# Fitting an antibody to the helical face of an HPt domain

How does an antibody grip a surface that offers so little grease? Our target was an HPt domain-containing protein from Bdellovibrionales, possibly just one domain of it. The site was mostly helical, with acidic and basic side chains, amides and serines surrounding a few nonpolar ones. A binder had to cover that surface while making up for the water it stripped from the polar groups.

The target sequence: MSLDDLLKQLQKEYLEEIPSRIEGIQSHVDAKNMDALKEDFHKMKGTGKTYGIPEITELGEKMESLFLACPAQGLSRVNEALAILSRIHDSRTQGQAYMIHEDSRFMEIQKAS

The starting antibody Fv: VH: EVQLQQSGAELVKPGASVKLSCTASGFTFTTYFMHWVKQRPEQGLEWIGRIDPAIGITKYDPKFQGKATITADTSSNSAYLQLSSLTSEDTAVYYCSRDLSYNKPGYWGQGTLVTVSA VL: DIQMTQSPSSLSASLGGKVTITCKASQDISKILAWYQHKPGKGPRLLIHYASRLVPGIPSRFSGSGSGRDYSFSISNLEPEDIATYYCLQYRSGVTFGGGTKLEIK

Predicted complex (target, then binder):
Amino acid sequence: MSLDDLLKQLQKEYLEEIPSRIEGIQSHVDAKNMDALKEDFHKMKGTGKTYGIPEITELGEKMESLFLACPAQGLSRVNEALAILSRIHDSRTQGQAYMIHEDSRFMEIQKAS
Amino acid sequence: EVQLQQSGAELVKPGASVKLSCTASGFTFTTYFMHWVKQRPEQGLEWIGRIDPAIGITKYDPKFQGKATITADTSSNSAYLQLSSLTSEDTAVYYCSRDLSYNKPGYWGQGTLVTVSA
Amino acid sequence: DIQMTQSPSSLSASLGGKVTITCKASQDISKILAWYQHKPGKGPRLLIHYASRLVPGIPSRFSGSGSGRDYSFSISNLEPEDIATYYCLQYRSGVTFGGGTKLEIK
């Protein structure tokens, strides 16, 4: 197995876990657990780029910043973040980067962060 | 409060097309995917597809490729389902539904009955 | 495509009793499964997502469990308002409903 093949396999496994990660985030929204939500997005920030999906890192960074500054504002934006994460998952499963900076939901998250 | 108001019942002839509407209120329209679901008696529920209103990208169940076209208009907060080349198999109630968070219909409209009759 | 096999297709039970409905996926769906209630003349209602998590406001007499390919849904302390058709839905890859289970109270 080449290094390139190994990296593609690790990215595939990372992508396969995204639906479960979304369910975990939804669980923390339902519980209004702001610390857990901040940690969820911190992990996205820390892992996305490593697995070749820098748009996940960008999303995680902006959402973590919202929760650090104002948890209520972070909470109000989580559903937009989950929609974006779903689109990233769809695009990357088809082998294509998601153009996150063209997403109006991400633009609003950036303005708030 | 989340509300999805669907257009009224349709009586249409075989071979025609019909366009159903679903107008959303109580939430930011571009935040959530919108789903369409078909329900025939004794056939159960069938997922037709979804649209991301923020960017206009759709996804369909293969059974509905070529039959259904899903669109959205962010200026009117509305999603649409167009059904083409209608047959008796298309007689059903059609629901729109707002996504909860990831590809699972969460909040539902009241349904629109389409009857295809010669 | 992931296929969902739901059973039974119909069942009857007594008020105050308990029923269990099952869904089997054609491949591992890692708990990415929901349960819906559908009554005539109304839109479906989401009861449970992620196999076991109740939607806020849904009574705790509804429950779900399972992993991998095998999932169960139960209603305890059956009430007349529980007369409906129940569906599972997988949302891991595409979106697929099970065939449904019509519940009647005898």

Every structure and binding outcome here came from prediction, and none was measured. Antibody residues are labelled heavy or light and numbered sequentially along each chain; all others belong to the target.

At the outset, heavy CDR-H1 lay across target N79, E80, S86 and R87, while CDR-H2 met R87, D90, Y98 and R105. CDR-H3 and the light chain shared the helix running from E16 to S27. A script chose each change and applied it to the current lead, the best design up to that point.

## 1. Heavy Y32Q

The predicted binding call for heavy Y32Q was a large loss. In CDR-H1, the tyrosine had both packed against target N79 and hydrogen-bonded to it. Glutamine made a hydrogen bond to the N79 backbone but gave up the packing, and light R53 also came away from target S27. A flexible amide was apparently a poor substitute for a broad ring. The starting design remained the current lead.

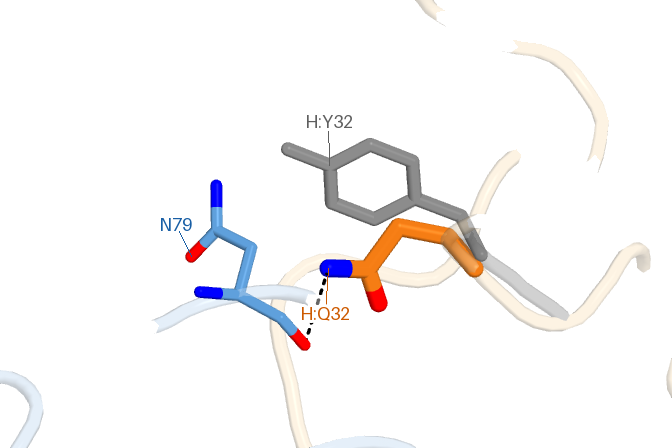
Heavy Y32Q beside target N79, with the old side chain in gray, the new one in orange and target residues in blue. Only one of the repeated predictions is pictured each time, with dashes for its possible hydrogen bonds; only those that persist from model to model count as bonds in the text.

## 2. Heavy D52L

With heavy D52L, predicted binding weakened sharply. This CDR-H2 aspartate had rested against target R87 and formed salt bridges with R87 and R105. The leucine variant could not be placed on the target with confidence, so its contacts were unknown. Most likely, the neighbouring arginines needed a negative partner, which a hydrocarbon could not supply. The aspartate stayed.

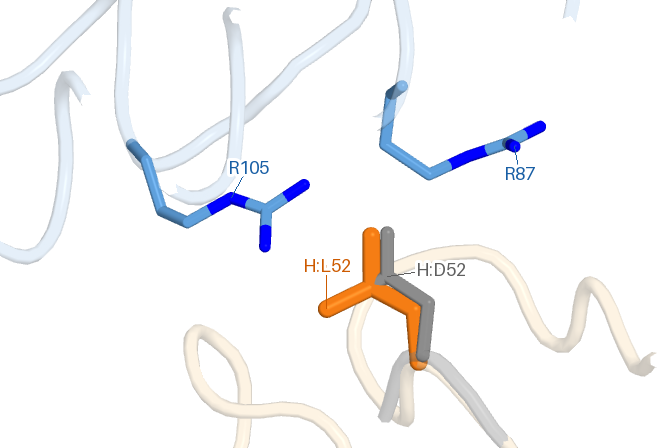
Heavy D52L near target R87 and R105, with the variant laid onto the earlier design's pose.

## 3. Heavy S101H

The computed outcome of heavy S101H for engagement of the target was essentially no change. The CDR-H3 serine had hydrogen-bonded to target Q26. Histidine instead packed against Q26, N79 and L82 and hydrogen-bonded to N79. There was evidently room for a ring, but its wider reach may only have repaid the bond it gave up. Serine was retained.

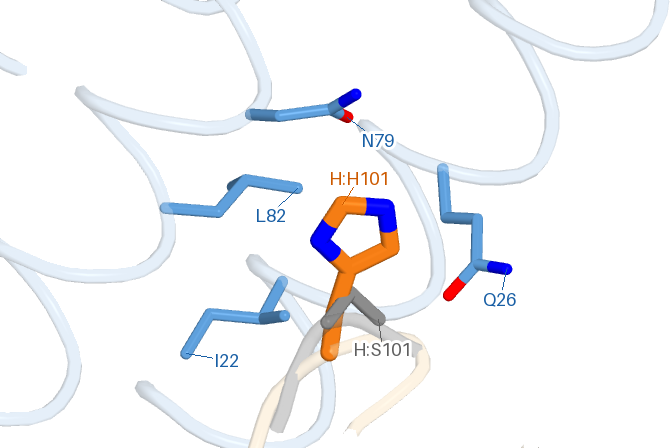
Heavy S101H among target I22, Q26, N79 and L82.

## 4. Heavy L100V

For heavy L100V, the predicted call was a gain. Leucine and valine alike only grazed target Q26, and elsewhere light H49 lost its hydrogen bond to target E23, so the contacts did not explain the result. A shorter, beta-branched side chain might have helped settle CDR-H3, but that was conjecture. This variant became the current lead.

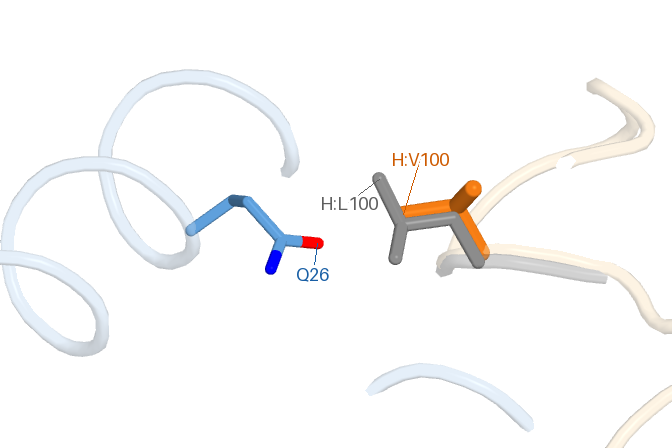
Heavy L100V next to target Q26.

## 5. Heavy T31F

With heavy T31F, modelled binding fell steeply. The CDR-H1 threonine had nestled against target N79 and E80. Phenylalanine kept E80 and reached R105, but it left N79, and heavy A54 lost its own contact with R105. The ring seemed too bulky to sit where threonine had, and it brought a nonpolar face to charged neighbours. The change was dropped.

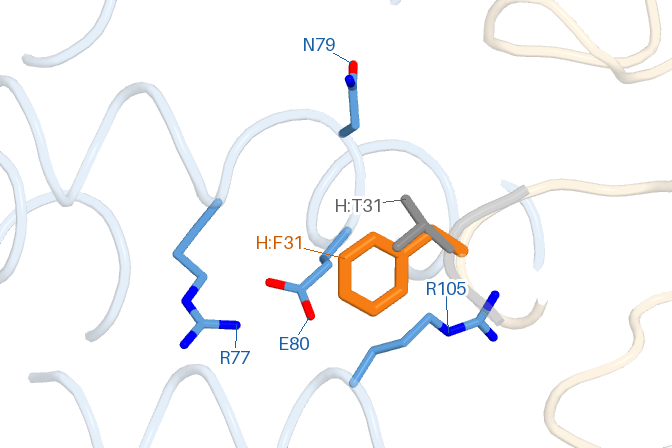
Heavy T31F with target R77, N79, E80 and R105.

## 6. Heavy D52L

The predicted outcome of heavy D52L, now in the design carrying heavy V100, was again a large loss. Once more, removing the aspartate that paired with target R87 and R105 left no reliable bound arrangement. The altered CDR-H3 had apparently done nothing to relieve the need for that charge, and the current lead stood.

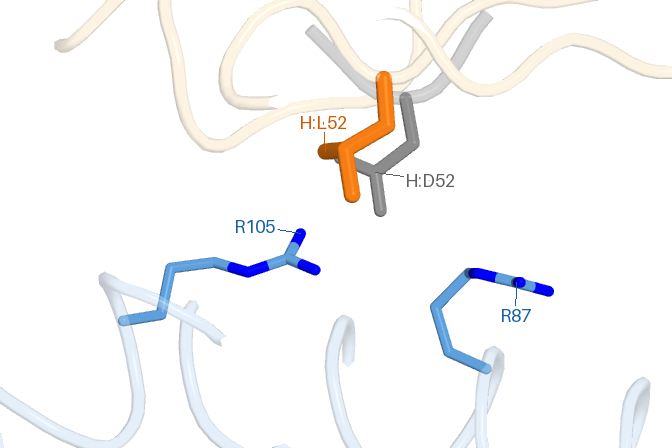
Heavy D52L overlaid on the earlier design's pose, beside target R87 and R105.

## 7. Light I32G

The computed call for light I32G was a large loss. In CDR-L1, isoleucine had packed on target P19, one of the site's few nonpolar footholds. Glycine made no consistent contact. Around target E23, light H49 regained its hydrogen bond while light R53 lost a salt bridge. Uncovering the proline, and perhaps loosening the loop, was the likeliest cost. Isoleucine was kept.

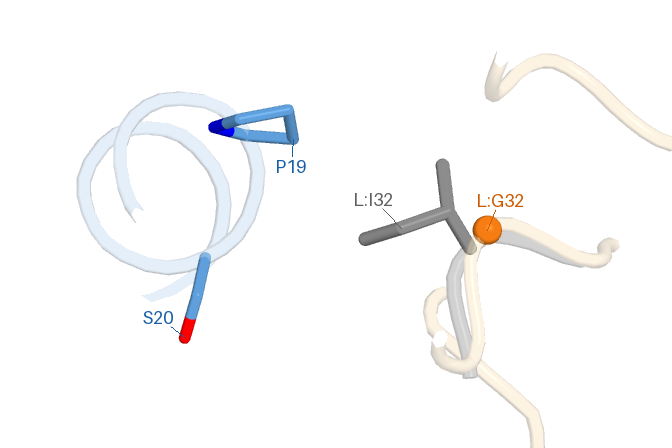
Light I32G near target P19 and S20.

## 8. Heavy T31G

With heavy T31G, predicted binding weakened. Where threonine had packed against target N79 and E80, glycine merely brushed those residues and A83. Light H49 and light Y50 gained hydrogen bonds to target E23 and S20 respectively, while light R53 lost its salt bridge to E23. Taken with the phenylalanine trial, this suggested that heavy position 31 needed some side chain, but a compact one. Threonine stayed.

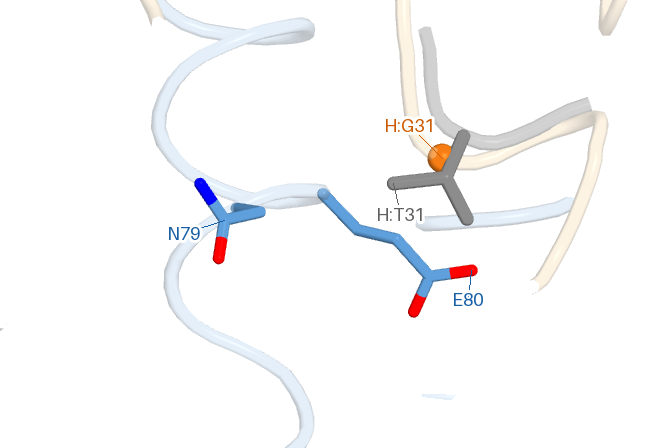
Heavy T31G beside target N79 and E80.

## 9. Light R53N

The modelled outcome of light R53N was no real change. This CDR-L2 arginine had looked busy, with a salt bridge to target E23, a hydrogen bond to its backbone and packing on S27. Asparagine only skimmed S27. Meanwhile, light H49 bonded to E23 and heavy Y102 packed on target H89. Those contacts may have compensated, or the arginine's may have been worth little, as often happens when water competes. The current lead kept its arginine.

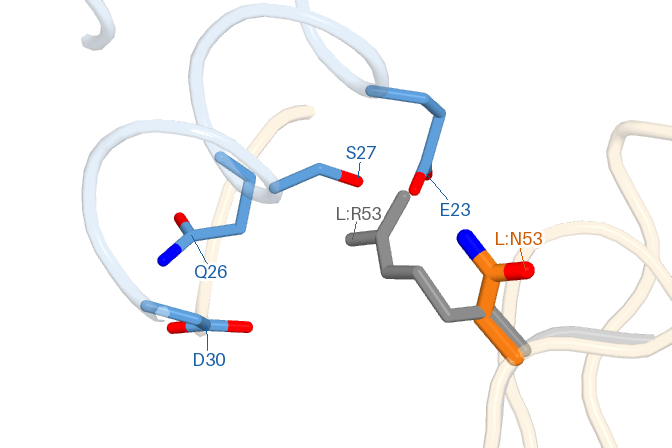
Light R53N with target E23, Q26, S27 and D30.

## 10. Heavy I55Q

The predicted call for heavy I55Q was a gain. In CDR-H2, isoleucine had leaned on target R87 and on Y98, a loop residue. Glutamine hydrogen-bonded to both. Heavy Y102 also gained packing on target H89, and heavy R50 no longer sat uncomfortably close to the like charge of R87. An amide can donate and accept hydrogen bonds, so it plausibly suited these polar-tipped side chains better than hydrocarbon had. The change joined heavy V100 in the current lead.

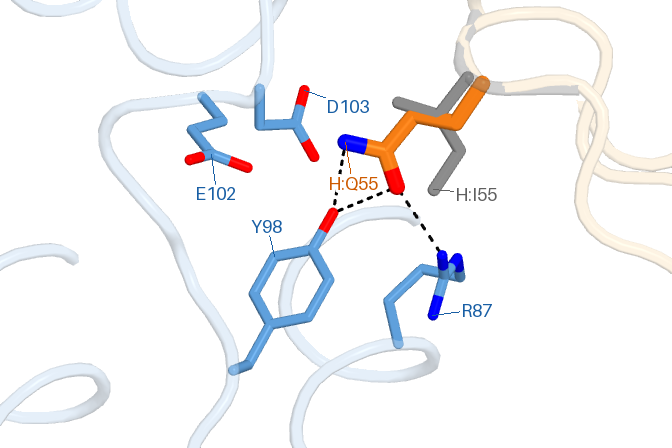
Heavy I55Q among target R87, Y98, E102 and D103.

## 11. Heavy F33G

With heavy F33G, computed binding dropped sharply. The CDR-H1 ring had covered target S86 and R87, and glycine held no lasting contact. Heavy T31 also came off target N79, heavy Y102 came off H89, and heavy S101 lost a backbone hydrogen bond to S86. New hydrogen bonds, from the heavy T31 backbone to R105 and from light H49 to E23, did not make up the difference. The ring seemed to brace the surrounding interface, and it was retained.

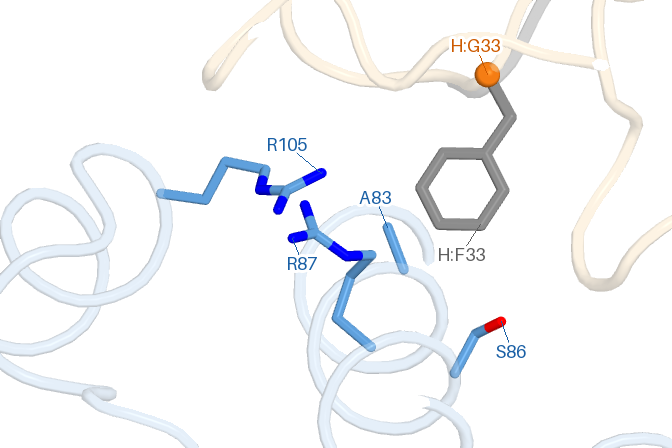
Heavy F33G facing target A83, S86, R87 and R105.

## 12. Heavy Y102F

The predicted outcome of heavy Y102F was an improvement. This CDR-H3 tyrosine had packed against target P19, I22, S86 and H89, with a hydrogen bond to H89. Phenylalanine preserved the packing without that bond, and the heavy S101 backbone bond to S86 also disappeared. In this partly nonpolar patch, the hydroxyl may have cost more to pull out of water than its bond returned. Heavy F102 was carried forward alongside heavy V100 and Q55.

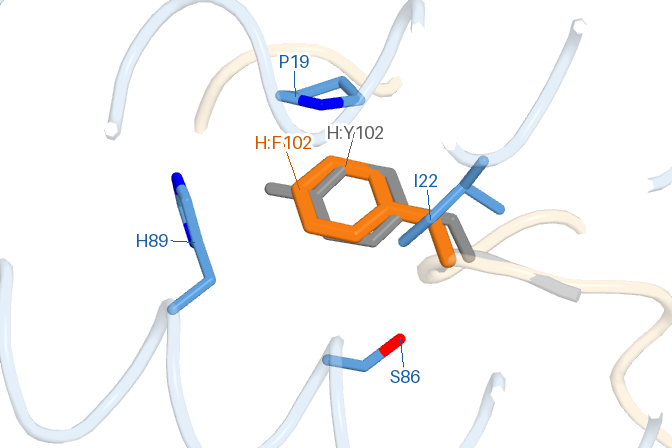
Heavy Y102F against target P19, I22, S86 and H89.

## 13. Heavy T31Y

For heavy T31Y, the modelled call was a loss. Tyrosine packed on target E80 and hydrogen-bonded to it, but abandoned threonine's contact with N79. Phenylalanine, glycine and tyrosine had now each given up close packing on N79, and each had fared worse than threonine. That snug fit seemed to matter more than an added hydrogen bond. The current lead was unchanged.

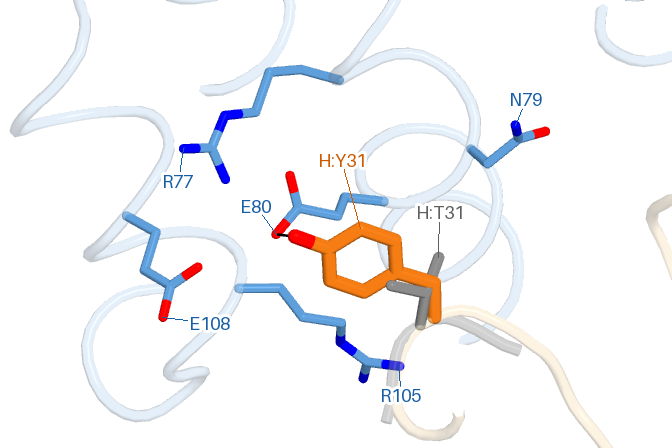
Heavy T31Y with target R77, N79, E80, R105 and E108.

## 14. Heavy S101D

With heavy S101D, predicted binding weakened greatly. By now the serine only lightly touched target I22, E23, Q26 and L82. Aspartate packed on I22 and hydrogen-bonded to Q26, but placed its negative charge close to E23. Light I32 also lost contact with target S20, and light P56 with D30. Since the larger histidine had been tolerated earlier, charge repulsion was a likelier culprit than size. Serine stayed.

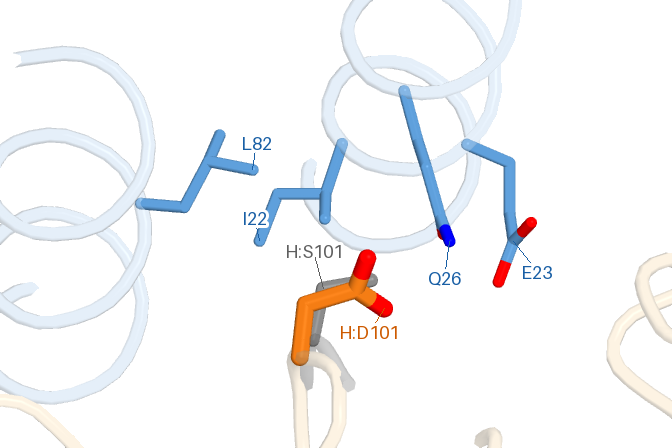
Heavy S101D among target I22, E23, Q26 and L82.

## 15. Heavy F33Y

The computed outcome of heavy F33Y was a loss. Tyrosine kept phenylalanine's packing on target R87 and added a hydrogen bond to D90, but no longer packed on S86. Heavy Q55 lost its hydrogen bond to R87, and heavy K59 its salt bridge to D90. The hydroxyl appeared to intrude on an existing polar network, and, as with glycine, S86 lost its cover. The change was not kept.

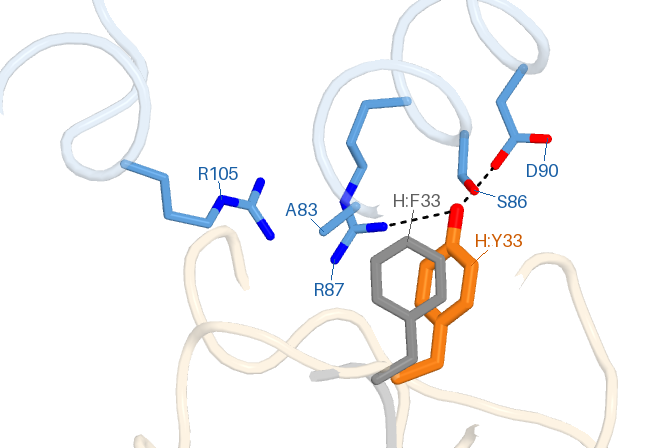
Heavy F33Y with target A83, S86, R87, D90 and R105.

## 16. Heavy F102L

The predicted call for heavy F102L was about even. Leucine held on to target P19 and I22 but lacked the ring's contacts with S86 and H89. Elsewhere, the heavy T31 backbone bonded to target R105 and heavy S101 to Q26, while heavy R50 drew near the like charge of R87. Light I32 left S20, and light R53 lost a salt bridge to D30. Nonpolar cover for P19 and I22 seemed to matter more than aromaticity. With no clear gain, phenylalanine remained.

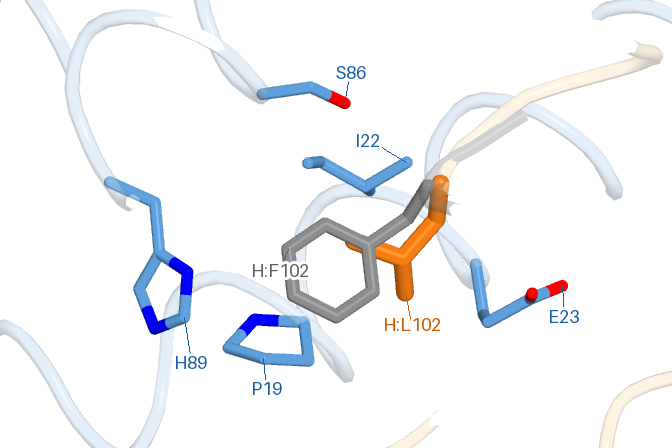
Heavy F102L among target P19, I22, E23, S86 and H89.

## What the target asked of a binder

The best design overall carried heavy I55Q, L100V and Y102F. It was predicted to bind far better than the starting antibody, with a confidently modelled interface.

Its sequence: VH: EVQLQQSGAELVKPGASVKLSCTASGFTFTTYFMHWVKQRPEQGLEWIGRIDPAQGITKYDPKFQGKATITADTSSNSAYLQLSSLTSEDTAVYYCSRDVSFNKPGYWGQGTLVTVSA VL: DIQMTQSPSSLSASLGGKVTITCKASQDISKILAWYQHKPGKGPRLLIHYASRLVPGIPSRFSGSGSGRDYSFSISNLEPEDIATYYCLQYRSGVTFGGGTKLEIK

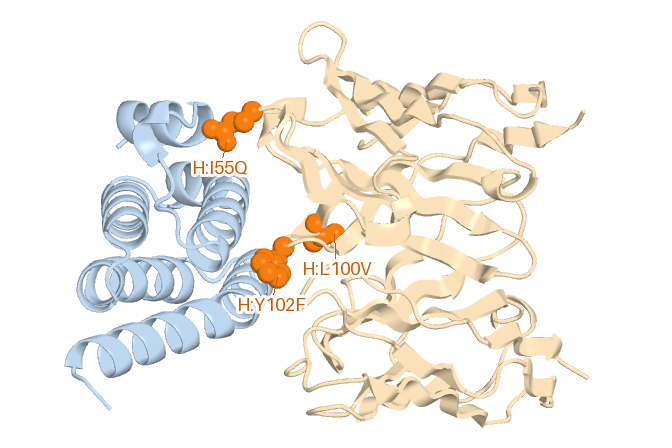
The whole final complex, with the target in pale blue, the binder in pale orange and side chains that differ from the start as orange spheres.

At the target's basic patch, the predictions favored aspartate at heavy 52 to pair with R87 and R105, and glutamine at heavy 55 to hydrogen-bond with R87 and Y98. They also favored well-fitted packing: compact threonine at heavy 31 against N79 and E80, tyrosine at heavy 32 on N79, and phenylalanine at heavy 33 over S86 and R87. Target P19 was best covered by isoleucine at light 32 together with a nonpolar side chain at heavy 102, either phenylalanine or leucine, that also reached I22. Valine was preferred at heavy 100 for reasons that stayed unclear, while light 53 tolerated asparagine and heavy 101 histidine.

The predictions argued against an acid at heavy 101 near target E23, leucine in place of heavy D52, large rings at heavy 31, hydroxyls on the rings at heavy 33 and 102, and glycine where a side chain had been packing. On this polar surface, a new hydrogen bond was no guarantee of progress, and the predictions favored one only where it left the neighbouring packing and charge pairs intact.